# Nanobody variants against a DjlA domain protein

The target is a co-chaperone DjlA N-terminal domain-containing protein from Hyphomicrobiales.

Target sequence: MSLSPQEALIYIMVVTSAADRKMDDSELKRIGSVVRQLPVFNDFSEDSLPLVAADCANMLDNDSDLQSVINDITADLPSHLNDTAYALAVEIAAADLQIRPEESRVLDLLRMKFGLDRLTSSAIEMAARARHRVV

Starting nanobody, numbered sequentially along the chain: QLQLQESGPGLVKPSETLSLTCTVSGGSVSDLIHAWGWIRQPPGKGLEWIGHILVTGFTKYNPSLENRVTISVDTSKNQFSLKLSSVTAADTAVYYCARIFLLTREIPHRGQGTLVTVSS

The predicted pose of the binder on its target:
């Protein structure tokens, strides 16, 4: 399986959202917002997002092991995007105010696969917590 | 609460098509992270997976059913269905519809089951 870097990042967001056991219109809109705003997606058409998400669902149906899913998604991801990928996963996981055990497993696997040091991963997690505070 | 309810004829003649519908309430079939599936249990035997469908239209079927199976989804009615053609007495079973979580392959929700008898 060969994914573009943008597709891999979208797949990571979909899989993280899937770990919450819901993927409704609001979740896809949230991913769409990220795609619209971040420079890594500058030449990606948001109109393609539903198709990329559907391809991700098909991949999940073919892979039943979360480790294998993470390995497949990240196989061709350029290493300079490892922290970006982690940041996007944390953003999706943090948006619902509670991190489920399955979401924590996704984050653990990404940290291990990318070899992220604790300073980097903690900084990303802290920034996400700061962004999702309520008044 | 998510609920799944099977409906359809309980008696089907040999060589005809078995047709069942599953009505989903408390949730949506337009869910990208679940598959919608059919399982059966013949008398005195274990559970047998028949197949499943994603809302994208992608299907997987048990190879042993020799392409006699069609599973479809109707998002406007929040339903999915099973057609099993050319039935024989071997197809007599309790049929269950189920929601399958794609990430783990768990089946957290299954209908009560409906007995379908293939008999003259």

All structures and binding outcomes here are computed predictions, not measurements.

## H52Y/F58Y

In the binder's CDR2, His52 rests against target Asp61 and hydrogen-bonds to it, while Phe58 lies against target Asn58. Could making both tyrosine weaken the interaction?

Yes, it likely weakens it greatly, and no reliable bound arrangement emerges. Tyrosine may be too long to reproduce the histidine's hydrogen bond, though either mutation could be responsible.

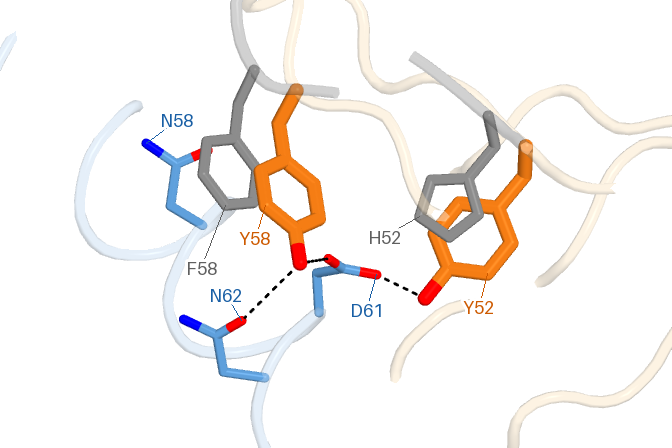
H52Y/F58Y near target Asn58, Asp61 and Asn62, with old side chains gray, new ones orange and target residues blue. The close-ups each come from a single predicted structure, whose polar contacts are dashed; the text follows the consensus of the predictions, so the two can differ.

## L32F/F101P

Binder Leu32 in CDR1 touches target Met23, and Phe101 in CDR3 touches target Ala18 and Arg21. Does L32F/F101P damage binding?

It does; predicted binding suffers, and the nanobody's placement becomes uncertain. Phenylalanine might crowd the Met23 area, or proline might distort CDR3, but the pair does not separate these effects.

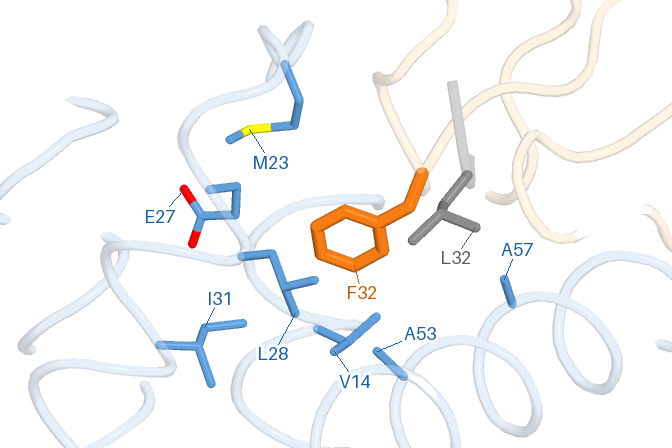
L32F among target residues including Met23, Leu28, Ala53 and Ala57.

## L54H

Leu54 in CDR2 sits against target Asp61. How does histidine here look for binding?

Poor; predicted binding deteriorates sharply, leaving no dependable structure to inspect. Although histidine can hydrogen-bond to aspartate, its flat, polar ring may fit this space less well than leucine does.

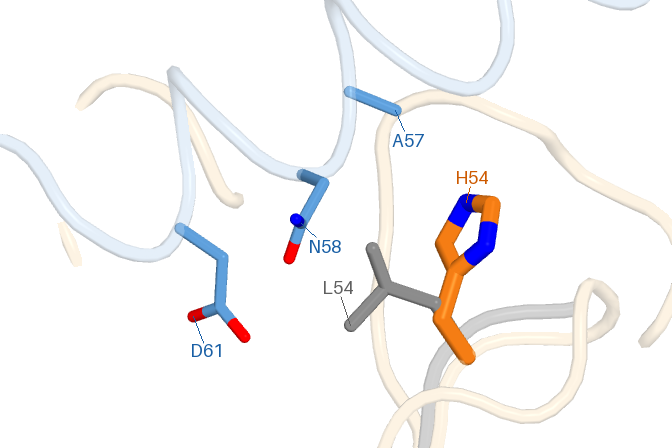
L54H beside target Ala57, Asn58 and Asp61.

## L103V/R105N

In CDR3, Leu103 contacts target Ala19 and Leu66. Binder Arg105 lies along target Asp61, forming a salt bridge and a hydrogen bond to its backbone. Could L103V/R105N weaken the interaction?

Yes, a large loss is predicted, with no clear binding geometry. Both replacements are shorter and asparagine is uncharged, so either may fail to engage its old partners.

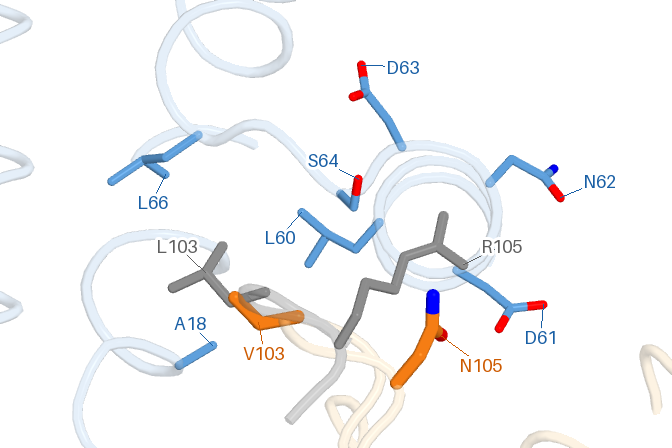
L103V/R105N with target residues including Ala18, Leu60, Asp61 and Leu66.

## R105K

This variant replaces binder Arg105, the salt-bridge partner of target Asp61, with lysine. Assess whether that damages binding.

It doesn't; predicted binding improves, and R105K is carried forward. Lys105 still touches Asp61 but trades the old polar contacts for hydrogen bonds to the backbone of target Leu60 and Asp63. Its compact charged tip probably suits the carbonyl oxygens exposed where the target helix ends.

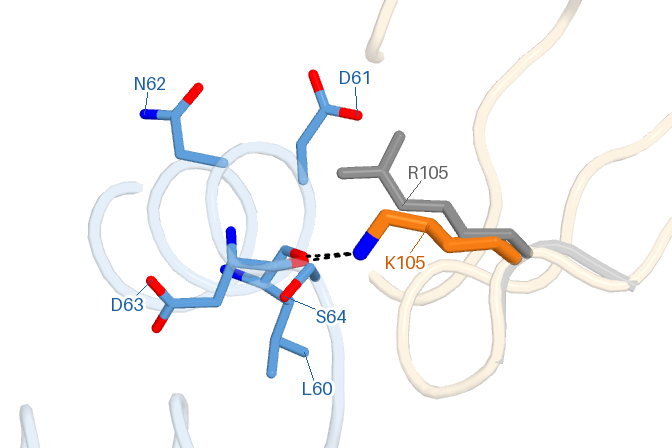
R105K beside the target stretch from Leu60 to Ser64.

## H34Y/F58A

His34 in CDR1 only grazes target Arg21, while Phe58 in CDR2 rests on target Asn58. How does H34Y/F58A look for binding?

Promising: modelled binding improves, and both mutations join R105K in the best design so far. Tyr34 hydrogen-bonds to the backbone of Arg21, while Ala58 hardly reaches Asn58. Tyrosine's longer reach is a plausible explanation, but neither mutation can be credited alone.

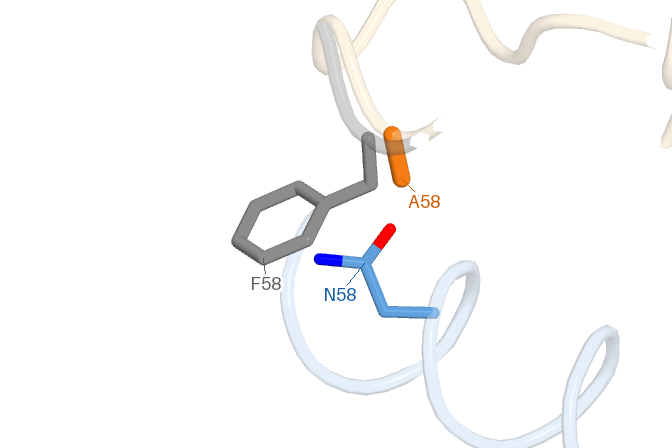
F58A next to target Asn58.

## E106W

In the starting complex, CDR3's Glu106 forms a salt bridge with target Arg21. Could tryptophan here weaken the interaction?

Yes, it likely weakens it severely, and the complex cannot be modelled with confidence. The probable cause is that a bulky, neutral ring replaces a negative charge that complements the arginine.

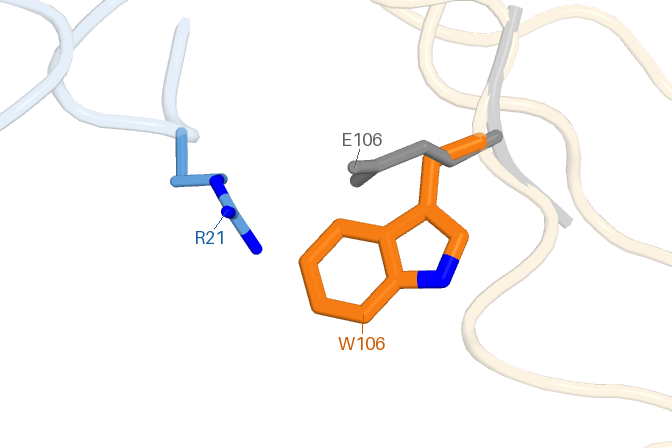
E106W next to target Arg21.

## D31N

Asp31 in CDR1 leans on target Met23. Does changing it to asparagine damage binding?

It doesn't; predicted binding is about the same, and the best design so far keeps Asp31. Asn31 hydrogen-bonds to the backbone of Met23 without evident benefit. The two side chains are similar in size, which suggests that the charge matters little here.

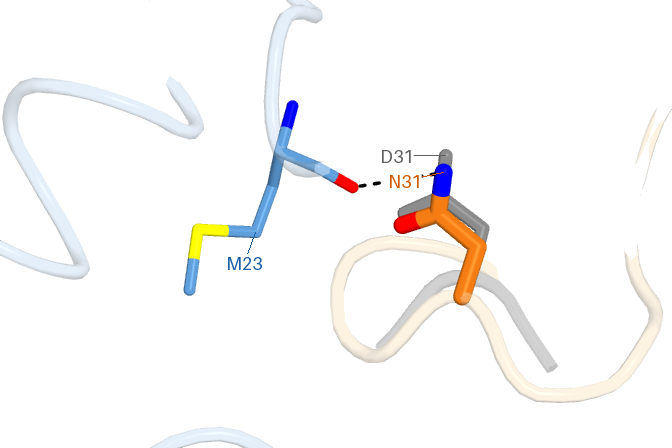
D31N next to target Met23.

## L102W

Leu102 in CDR3 contacts target Ala57 and Asp61 in the starting complex. How does tryptophan look in its place?

Poor; computed binding falls steeply, and no trustworthy placement remains. Leucine lies directly against a target helix, where there is probably too little room for a rigid double ring.

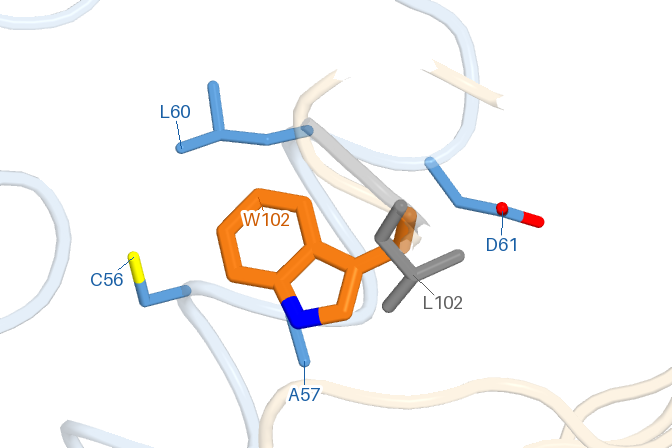
L102W with target Cys56, Ala57, Leu60 and Asp61.

## F101G

Binder Phe101 lays its ring against target Ala18 and Arg21. Could replacing it with glycine weaken the interaction?

Yes, it likely does. Gly101 makes no lasting contact with the target. Binder Leu32 gains a contact with target Ala54, and binder Leu103 with target Ala18, but these apparently cannot make up for the missing ring. Glycine may also loosen the loop.

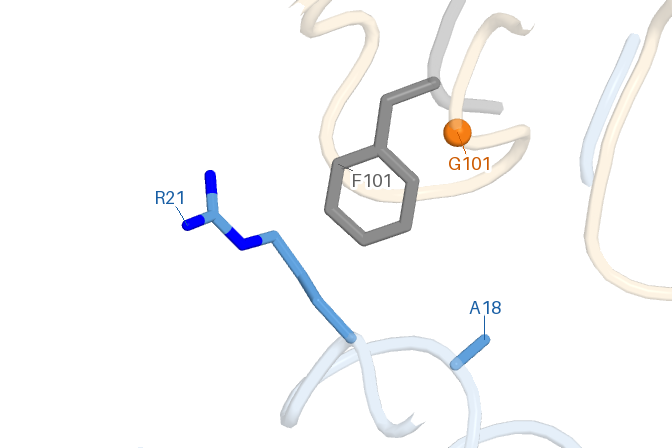
F101G beside target Ala18 and Arg21.

## Y34G

Binder Tyr34 hydrogen-bonds to the backbone of target Arg21. Assess whether glycine here damages binding.

It does; predicted binding suffers badly, and the bound arrangement is uncertain. Earlier designs manage with histidine and no such bond, so the loss may go beyond one hydrogen bond. A ring at this position could also help hold CDR1 in shape.

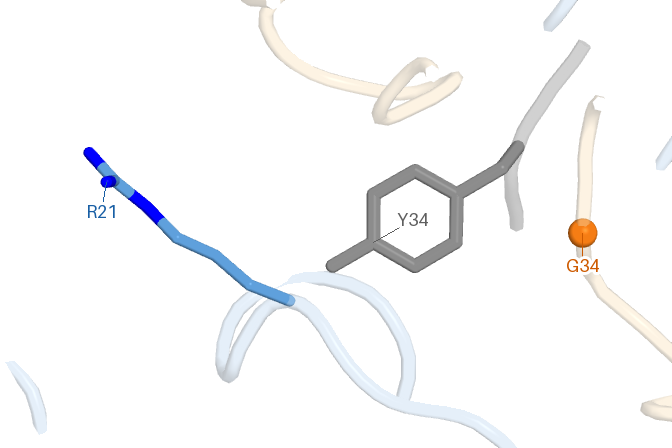
Y34G next to target Arg21.

## T56S

Thr56 in CDR2 touches target Ala54 and Asn58 and hydrogen-bonds to the latter. How does serine look for binding?

Unremarkable, with predicted binding essentially unchanged, so Thr56 stays. Ser56 only brushes those two residues. Binder Leu54 shifts its contact from target Ala57 to Asn58, and binder Lys60 gains a salt bridge with target Asp61. These adjustments may offset the loss.

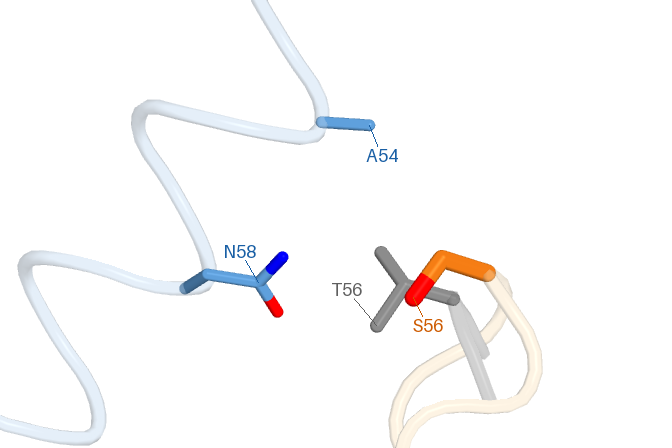
T56S beside target Ala54 and Asn58.

## D31W

Binder Asp31, which rests on target Met23, now becomes tryptophan. Could this weaken the interaction?

Yes, weaker binding is expected. Trp31 lies against target Asp24 instead, and binder Leu54 gains a contact with target Asn58. These contacts do not clearly explain the decline. Since aspartate and asparagine fare alike, the position may prefer a small polar side chain.

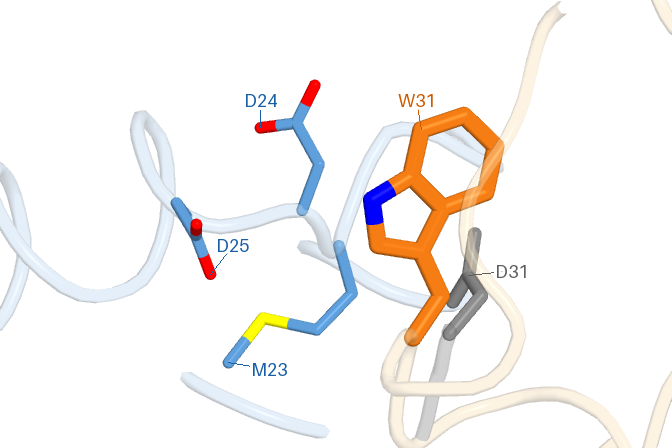
D31W with target Met23, Asp24 and Asp25.

## I33S

Ile33 in CDR1 nestles against target Ala18, Arg21, Lys22 and Met23. Does serine here damage binding?

It doesn't; predicted binding improves, and I33S is kept. Ser33 still touches Ala18 and Arg21, and hydrogen-bonds to the backbone of Lys22 and Met23. Binder Leu32 adds a backbone-to-backbone hydrogen bond with target Met23. Binder Asp31 now touches target Lys22, though it also nears the like-charged target Asp24. A small hydroxyl side chain probably lets the loops draw together and satisfies backbone groups that isoleucine can only cover.

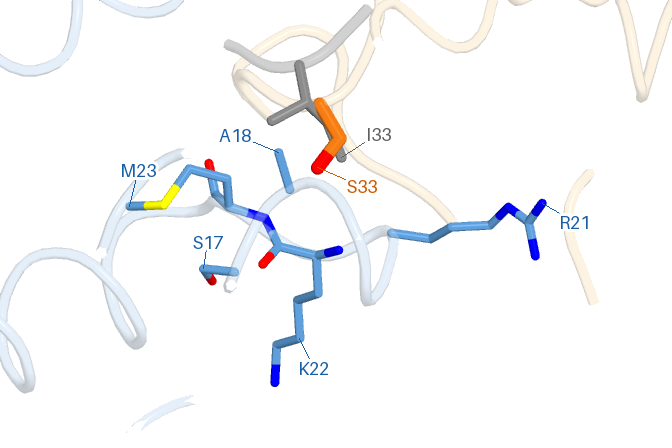
I33S with target Ser17, Ala18, Arg21, Lys22 and Met23.

## S30F/K60D

Ser30 in CDR1 scarcely meets target Met23. Lys60 in CDR2 contacts target Asp61 and hydrogen-bonds to its backbone and to target Asn62. How does S30F/K60D look for binding?

Poor; modelled binding deteriorates greatly. Phe30 reaches target Asp25 and Leu28, but Asp60 holds no stable contact. Binder Thr56 loses its packing against target Asn58, and binder Glu106 approaches the like-charged target Glu102. Repulsion between the new aspartate and target Asp61 is a plausible cause, although S30F may contribute.

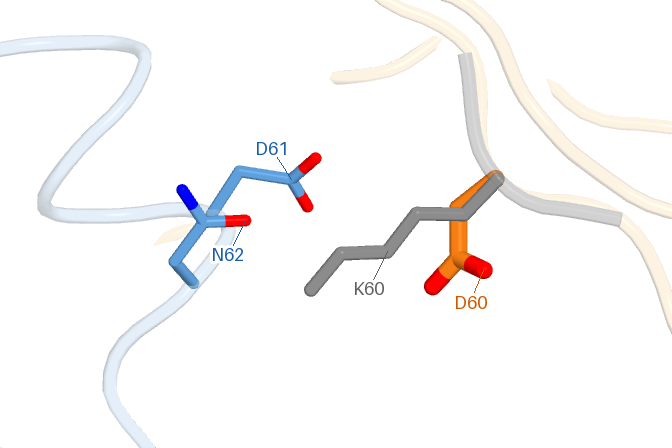
K60D beside target Asp61 and Asn62.

## I33S/H34Y/F58A/R105K

The best design overall carries these four mutations. It is predicted to bind far better than the start, with a confidently modelled interface.

Final sequence: QLQLQESGPGLVKPSETLSLTCTVSGGSVSDLSYAWGWIRQPPGKGLEWIGHILVTGATKYNPSLENRVTISVDTSKNQFSLKLSSVTAADTAVYYCARIFLLTKEIPHRGQGTLVTVSS

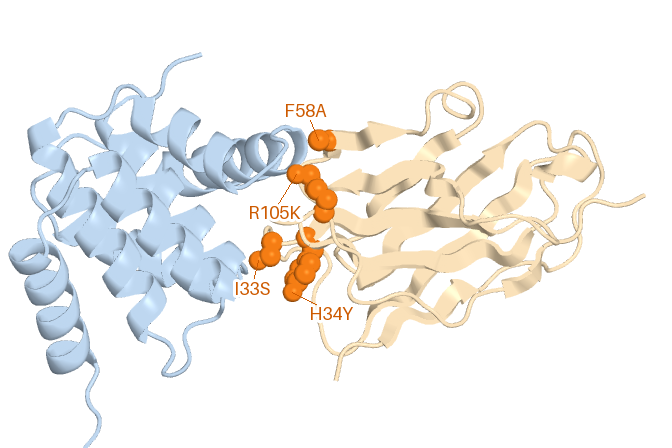
The final complex, with the target pale blue, the binder pale orange and the side chains of I33S/H34Y/F58A/R105K as orange spheres.

## What this target wants from a binder

Along the target loop from Arg21 to Met23, the predictions favor hydrogen bonds to the backbone. Binder residues 31 to 34 supply them, with a small polar residue at 31, serine at 33 and tyrosine at 34, although tyrosine's advantage over histidine is seen only together with F58A.

Around target Asp61, they favor hydrogen-bond donors and positive charge, provided by binder His52, Lys60 and Lys105. Lysine does better than arginine at 105, while the evidence for the other two comes from their contacts and from paired mutations.

Against the target helices, they favor nonpolar side chains of fitting size: leucine at binder positions 54 and 102, phenylalanine at 101, and probably leucine at 32 and 103. Position 56 tolerates serine, and 58 needs no ring when Tyr34 is present.

The predictions argue against tryptophan at binder positions 31, 102 and 106, glycine at 34 and 101, histidine at 54, and probably an acid at 60. They also favor keeping binder Glu106, even though its initial salt bridge with target Arg21 is not among the final contacts.